How can a binder cover a site where charged side chains, hydrophobic patches and exposed backbone lie side by side? Burying a nonpolar surface is favorable, but each polar group stripped of water needs a new partner. This is the problem posed by the target, a desulfoferrodoxin homolog from Methanothermobacter thermautotrophicus.

Target sequence: MTETNQIFRCNVCGNIVEVLNPGAGQLVCCNQPMELLVARRTDVGPEKHVPVVEETGTGIRVKVGEVPHPMEENHHIQWIEVIAGDMVYRKDLNPGDNPEAEFPVEMASDFMVRIYCNIHGLWY

Starting antibody Fv: VH: QVQLQESGAGLVKPSETLSLTCGVAGGSRVNYVDSWIRQPPGKGLEWIGEILFDFMATYNPSLKSRVTISVDTSKSQFSLKLSSVTAADTAVYYCARNPYSKGGSPYLEYWGQGTLVTVSS VL: DIQMTQSPSILSASVGDRVTITCRASQSVYKYLAWYQQKPGKAPTLVIYDASKLGSGVPSRFSGTESGTEFTLTISSLQPDDFATYYCQQLFEPPYTFGQGTKLEIK

Backbone model:
């Protein structure tokens, strides 16, 4: 069973998928079930992953995290995602980028933010 | 702002399934951290479980074999099912929401009023 | 599972007293600790989050502190509205356990 917006990862090959349309079946990759990623919400070390949201003149800015996360080739934030009503926004990031993105989402509206670190997984 | 309300049968027979629904009013957006907590009469609070925006539920291990939490986003509701109940499951049941504060910390800010469920023949 | 041990179980005090309630975690929960107030027949309400930050609308006579795995809730000058049962809850890792509660009674 899957639900919309769930993120699954293959722990053999590294494929990551996000569910657009939920179904009754099981997701399989490399001859084994894919892992449903569970987002963490509690930072403990000097690296901060929990996103911080600021209002801008045209929307919001999401920063990862309270202090900027490393953006190195082997360790970086791969994307920032904002789910707002019937819209899903995703900004893909590359090593060397600042770990942040702006979105045309009103600060006063309801939305959820999550991010993916290639080493430490999913956070919100 | 956000208001939560529990509903469901207040009397459940032993060995049957306790079923509750929490309606959420205020804000049309996804807030994925919803919890069930219970309190037996005259006793403390027990965390039952939570469900995240990606519909991953996490349960108290003491209840895991008997509990299911689910979401109906089309109705802005989430629910609790607890199977094979006994008198020990008699409690006030609360739903609660952590209003994911856009980079904020976990805590239970919004609570329903609670509903007493009695397990009796 | 992380156990949360509150003390005392019952605390008798008079209006105007300074009172302190303690919660000890069986392992580190960092700042991820909340305090709730509950009056008879009512749902709990948030008092403190992140160990030391006041919940919305909570009077400044309430404060929280942490030292290692020990957490305290302090009411600096007890008011009639403060007689209630208080619970701590750790929110660092599931199951998100509560302390057993401290009943604050009028002396």
């Amino acid at each position: 069973m899957t639900e919309t917006n769930q993120i699954f990862r293959c722990n053999v090959c590294g494929n990551i998928v996000e569910v657009l349309n939920p179904g009754a079946g099981q997701l399989v990759c490399c001859n084994q079930p894919m892992e449903l990623l569970v987002a963490r919400r509690t930072d403990v070390g000097p690296e901060k992953h929990v996103p911080v949201v600021e209002e801008t003149g045209t929307g919001i800015r999401v920063k990862v995290g309270e202090v900027p996360h490393p953006m190195e080739e082997n360790h970086h934030i791969q994307w920032i995602e904002v789910i707002a009503g019937d819209m899903v926004y995703r900004k893909d990031l590359n090593p060397g980028d600042n770990p942040e993105a702006e979105f045309p989402v009103e600060m006063a509206s309801d939305f959820m933010v999550r991010i993916y670190c290639n080493i430490h997984g999913l956070w919100y | 702002q956000v208001q939560l309300q529990e509903s469901g049968a207040g009397l459940v027979k032993p060995s049957e399934t306790l079923s509750l629904t929490c309606g959420v009013a205020g804000g049309s957006r996804v807030n994925y951290v919803d919890s069930w907590i219970r309190q037996p009469p005259g006793k403390g609070l027990e965390w039952i479980g939570e469900i995240l925006f990606d519909f991953m539920a996490t349960y108290n291990p003491s209840l895991k074999s008997r509990v299911t939490i689910s979401v109906d986003t089309s109705k802005s509701q989430f629910s609790l099912k607890l199977s094979s109940v006994t008198a020990a499951d008699t409690a006030v049941y609360y739903c609660a929401r952590n209003p994911y504060s856009k980079g904020g910390s976990p805590y239970l800010e919004y609570w329903g009023q609670g509903t007493l469920v009695t397990v009796s023949s | 599972d992380i156990q949360m041990t509150q003390s005392p179980s019952i605390l008798s005090a008079s209006v105007g007293d300074r009172v302190t309630i303690t919660c000890r975690a069986s392992q580190s929960v960092y700042k991820y600790l909340a305090w709730y107030q509950q009056k008879p027949g009512k749902a709990p309400t948030l008092v403190i989050y992140d160990a030391s930050k006041l919940g919305s609308g909570v009077p400044s006579r309430f404060s929280g502190t942490e030292s290692g795995t020990e957490f305290t809730l302090t009411i600096s000058s007890l008011q009639p509205d403060d007689f209630a049962t208080y619970y701590c809850q750790q929110l660092f890792e599931p199951p998100y356990t509560f302390g057993q509660g401290t009943k604050l009674e009028i002396k």

Every structure here is predicted, and every binding outcome is inferred from those structures rather than measured. Numbering is sequential along each chain. Binder residues are marked heavy or light, and all others belong to the target.

## Variant 1

Problem: Determine whether predicted binding rises after heavy K102V.

Solution: No, it probably falls, so the starting design remains the running best. In CDR-H3, heavy Lys102 has no steady partner, while valine rests against target Val52. Contacts lost elsewhere, including that of light Phe92 with target Val44, may outweigh this addition.

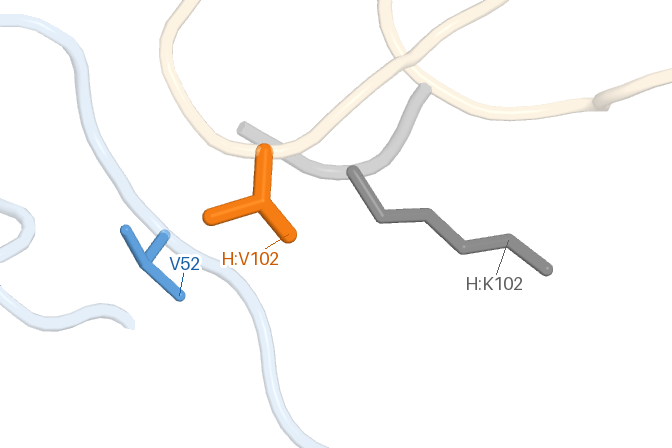
Heavy K102V is shown near target Val52, with the old binder laid onto the new pose, the old side chain gray, the new orange and the target blue. The close-ups each come from a single predicted structure, whose polar contacts are dashed; the text follows the consensus of the predictions, so the two can differ.

## Variant 2

Problem: Which direction does modelled binding move with heavy E50D/P106E?

Solution: Nowhere; it stays about flat, and neither substitution is kept. Shortening heavy Glu50 in CDR-H2 breaks its salt bridge to target Arg41, while heavy Glu106 in CDR-H3 forms one where proline only grazed. One bridge plausibly offsets the other.

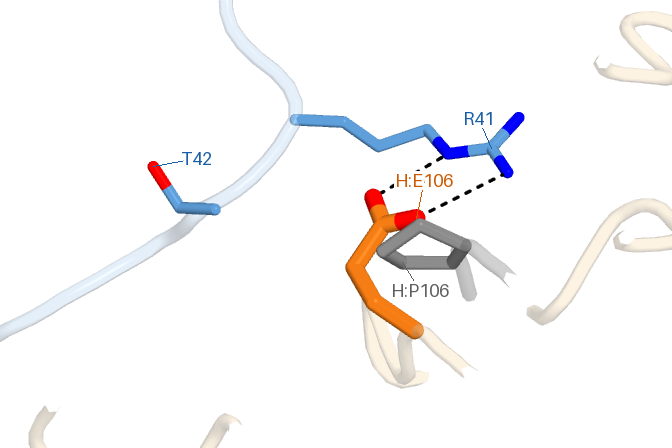
Heavy P106E is shown with target Arg41 and Thr42.

## Variant 3

Problem: Does the heavy Y32P/M56V/N98D variant lose or gain predicted affinity relative to the running best?

Solution: It gains, becoming the running best. Heavy Asn98 in CDR-H3 only brushes target Arg41, whereas aspartate forms a salt bridge. Heavy Val56 gives up methionine's packing against target Val38, and heavy position 32 has no steady contact either way. Charge pairing is a plausible cause, but it is not isolated.

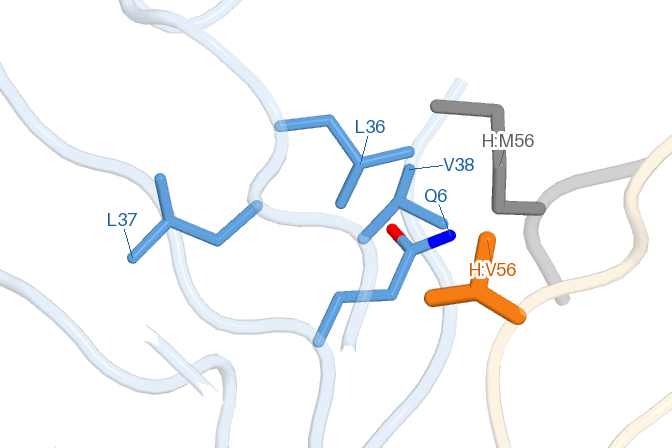
Heavy M56V is shown with target Gln6, Leu36, Leu37 and Val38.

## Variant 4

Problem: Gain, loss or no change in computed binding from heavy D98W?

Solution: Loss, so heavy Asp98 stays. Tryptophan merely skims target Arg41, the salt bridge disappears and the pose shifts. A bulky neutral ring seems a poor replacement for a compact countercharge.

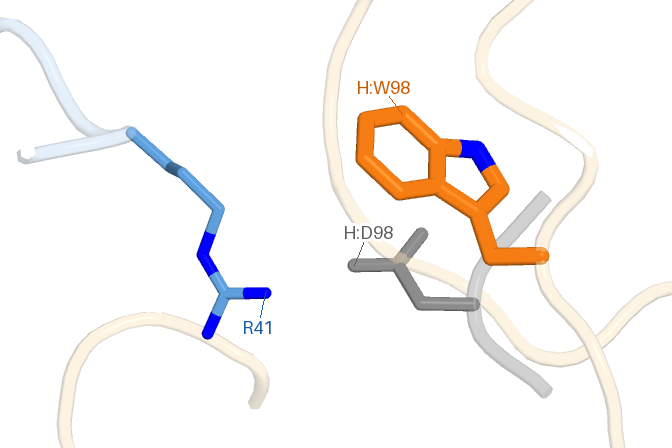
Heavy D98W is shown with target Arg41.

## Variant 5

Problem: How is predicted binding affected by heavy F53G/K102L?

Solution: Positively, and both substitutions carry forward. Glycine removes the heavy Phe53 ring from beside acidic target Asp110. Heavy Leu102 meets target Val53, a hydrophobic pairing that lysine lacked. Either change could contribute.

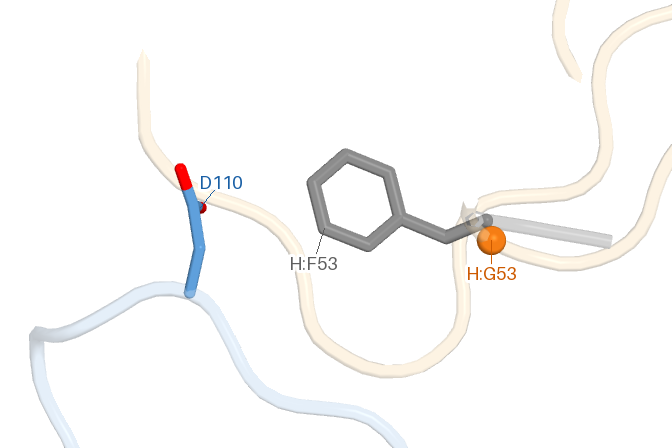
Heavy F53G is shown with target Asp110.

## Variant 6

Problem: Which better describes heavy L102V in the predictions: a stronger binder than the running best, or a weaker one?

Solution: A weaker one, so heavy Leu102 stays. Valine again settles against target Val52 instead of Val53. Leucine's extra reach seems to matter, since both side chains are hydrophobic.

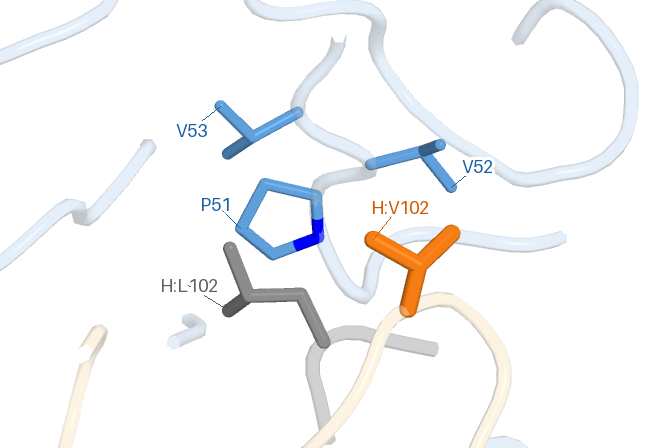
Heavy L102V is shown with target Pro51, Val52 and Val53.

## Variant 7

Problem: Determine whether modelled binding rises after heavy S28Q/E50M/Y100L.

Solution: No, it falls, and the variant is dropped. Heavy Leu100 keeps tyrosine's packing against target Arg41 and Tyr124 but loses its hydrogen bond to the Tyr124 backbone. Heavy Gln28 loses serine's bond to the target Ala108 backbone, while heavy position 50 remains marginal. The heavy Asp98 salt bridge also goes, so several polar losses may share the blame.

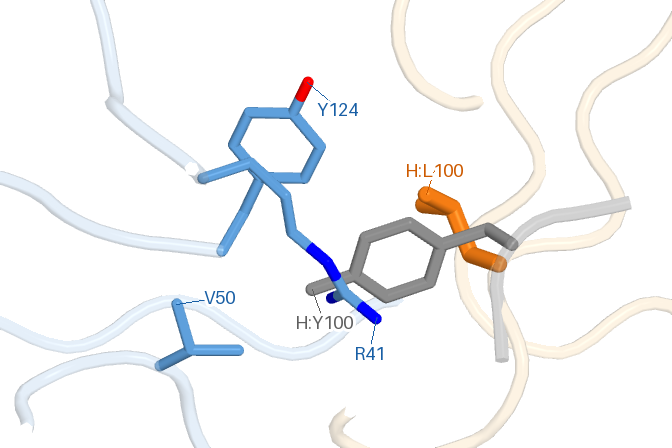
Heavy Y100L is shown with target Arg41, Val50 and Tyr124.

## Variant 8

Problem: Which direction does predicted binding move with heavy Y100M?

Solution: Downward, so heavy Tyr100 stays. Methionine keeps neither the packing against target Arg41 and Tyr124 nor the hydrogen bond. Together with the leucine variant, this suggests the position suits a ring with a polar tip.

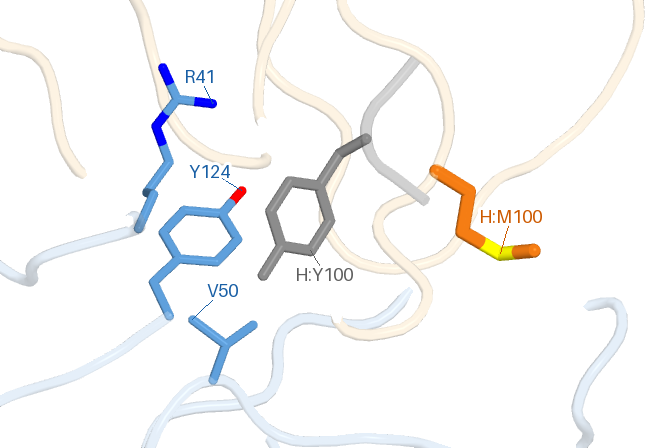
Heavy Y100M is shown with target Arg41, Val50 and Tyr124.

## Variant 9

Problem: Does heavy G53F/D54S lose or gain computed affinity relative to the running best?

Solution: Neither, and the running best stands. Unlike glycine, heavy Phe53 lies against target Asp110, Phe111 and Met112, while heavy position 54 stays unengaged. Extra contact need not help. The tie also hints that leucine drove the gain in variant 5, though heavy D54S clouds the comparison.

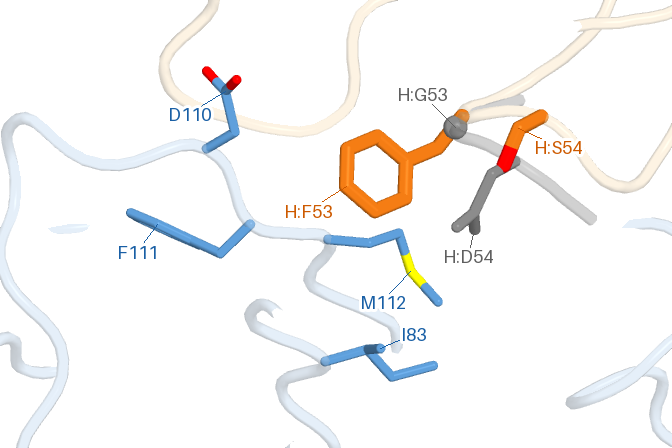
Heavy G53F/D54S is shown with target Ile83, Asp110, Phe111 and Met112.

## Variant 10

Problem: Gain, loss or no change in predicted binding from heavy F55Q?

Solution: Loss, so heavy Phe55 stays in CDR-H2. Its ring touches target Asn5, Ile83, Met112 and Arg114. Glutamine hydrogen-bonds to Asn5 and retains Ile83 and Met112, but lets go of Arg114. The amide probably covers this partly hydrophobic surface less well.

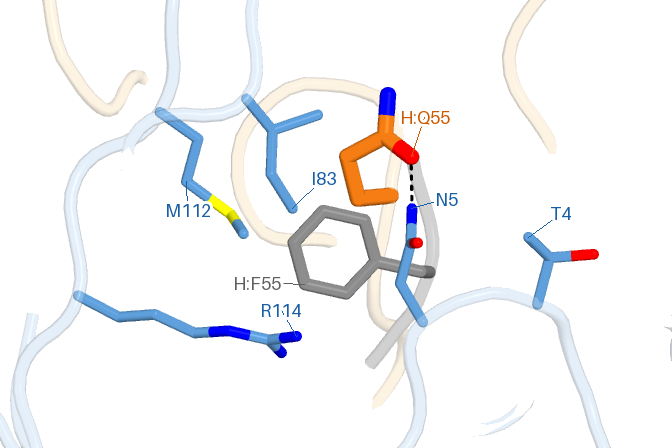
Heavy F55Q is shown with target Thr4, Asn5, Ile83, Met112 and Arg114.

## Variant 11

Problem: How is modelled binding affected by heavy L52Y/G103I?

Solution: Very negatively, and both are discarded. Heavy Tyr52 keeps leucine's contacts with target Met112 and Tyr124 and adds a hydrogen bond to the Ala39 backbone. Heavy Ile103 meets target Val52 and Glu66, whereas glycine only brushed Val50. However, heavy Phe55 loses target Ile83, Met112 and Arg114, suggesting that the added bulk disrupts neighboring packing.

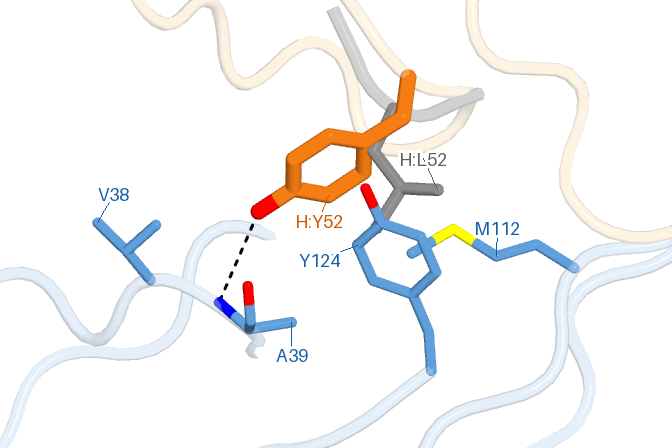
Heavy L52Y is shown with target Val38, Ala39, Met112 and Tyr124.

## Variant 12

Problem: Is heavy S28K expected to be a stronger binder than the running best, or a weaker one?

Solution: Neither; it is predicted to bind about equally and is not kept. This CDR-H1 position trades a hydrogen bond to the target Ala108 backbone for packing against Asp110, apparently an even exchange.

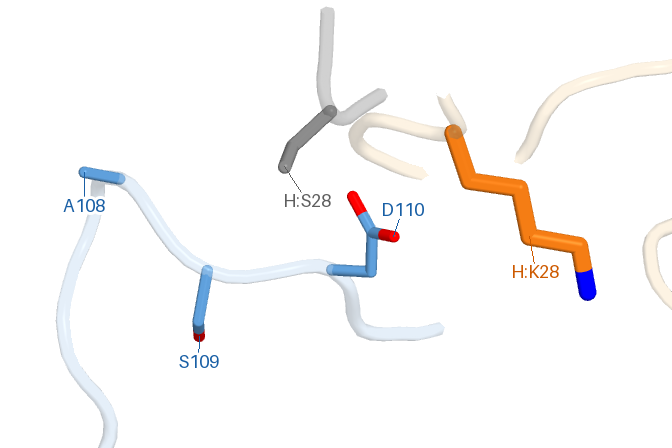
Heavy S28K is shown with target Ala108, Ser109 and Asp110.

## Variant 13

Problem: Determine whether computed binding rises after heavy S28N/N31W.

Solution: No, it falls, and the running best stands. Heavy Asn31 in CDR-H1 hydrogen-bonds to the backbone of target Phe111 and Val113. Tryptophan offers only packing, against Ile83, Phe111 and Met112. Heavy Asn28 also loses serine's bond to target Ala108, so lost backbone pairing at either position may be responsible.

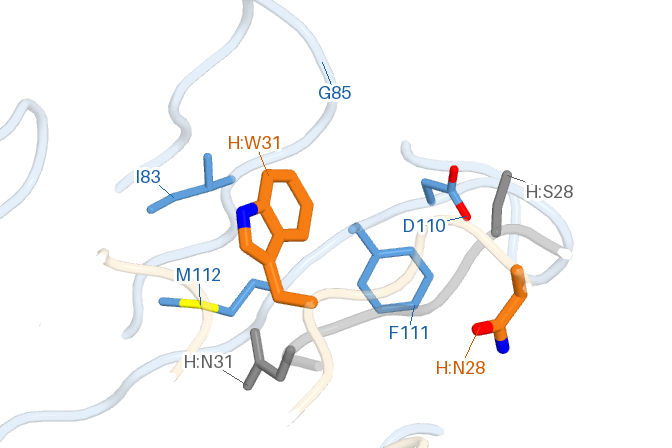
Heavy S28N/N31W is shown with target Ile83, Gly85, Asp110, Phe111 and Met112, the old binder laid onto the new pose.

## Variant 14

Problem: Which direction does predicted binding move with heavy P106Q?

Solution: Sharply upward, giving a new running best. Heavy Pro106 rests against target Arg41 and Thr42, while glutamine both lies against Arg41 and hydrogen-bonds to it. Elsewhere, the backbones of heavy Pro32 and heavy Gly53 bond to target Tyr124, and heavy Asp54 forms a salt bridge with Arg114. This wider polar network may explain the gain, although heavy Phe55 leaves target Ile83 and Met112.

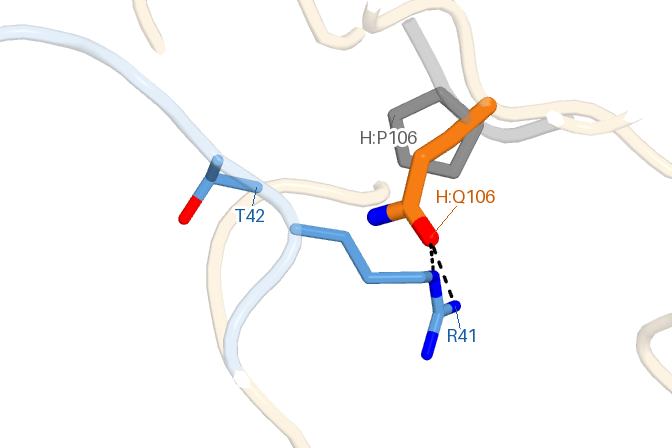
Heavy P106Q is shown with target Arg41 and Thr42.

## Variant 15

Problem: Does heavy P32Q/D54S/G103P lose or gain modelled affinity relative to the running best?

Solution: It loses a great deal and is dropped. Heavy Gln32 lacks proline's backbone bond to target Tyr124, and heavy Ser54 trades the Arg114 salt bridge for a hydrogen bond to Asp110. Heavy position 103 still only grazes the target. The pose shifts and backbone pairing with target Phe111 breaks, perhaps because removing one proline and adding another reshapes the loops.

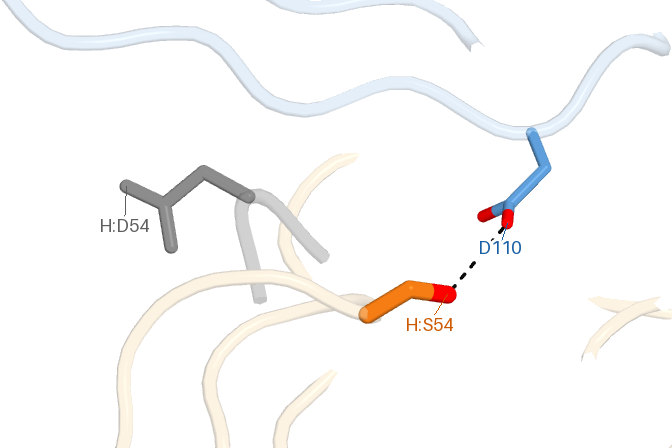
Heavy D54S is shown with target Asp110, the old binder laid onto the new pose.

## What the target wants

The overall best is variant 14, which carries heavy Y32P/F53G/M56V/N98D/K102L/P106Q. It is predicted to bind far better than the start, through a confidently modelled interface.

Final sequence: VH: QVQLQESGAGLVKPSETLSLTCGVAGGSRVNPVDSWIRQPPGKGLEWIGEILGDFVATYNPSLKSRVTISVDTSKSQFSLKLSSVTAADTAVYYCARDPYSLGGSQYLEYWGQGTLVTVSS VL: DIQMTQSPSILSASVGDRVTITCRASQSVYKYLAWYQQKPGKAPTLVIYDASKLGSGVPSRFSGTESGTEFTLTISSLQPDDFATYYCQQLFEPPYTFGQGTKLEIK

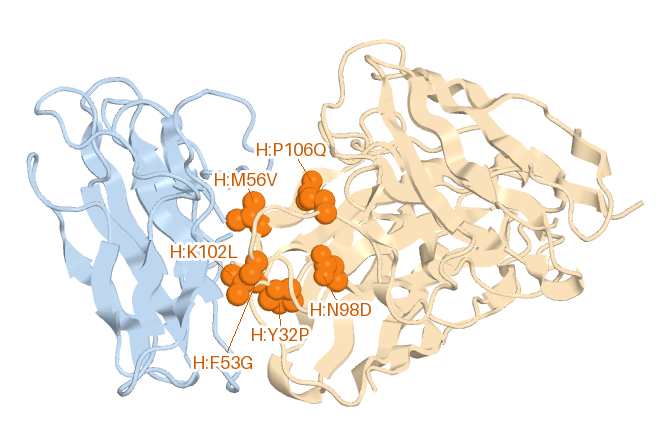
The whole final complex shows the target in pale blue and the binder in pale orange, with side chains that differ from the start as orange spheres.

The predictions favor polar partners around target Arg41, notably heavy Gln106, alongside a salt bridge from heavy Glu50. They also favor backbone pairing of heavy Arg29 and heavy Asn31 with target Phe111, backbone bonds from heavy Pro32 and heavy Gly53 to Tyr124, and acidic heavy Asp54 opposite Arg114.

Hydrophobic contact comes from heavy Leu102 on target Val53, heavy Leu52 on Tyr124, and the unvaried light-chain aromatics around target Thr42 and Val44. Heavy Phe55, heavy Asp98 and heavy Tyr100 each outperform the replacements tried, although the last two are not among the final model's main contacts.

The predictions disfavor valine at heavy 102, tryptophan at heavy 98, and combinations that add bulk or move prolines at the expense of existing packing and backbone hydrogen bonds.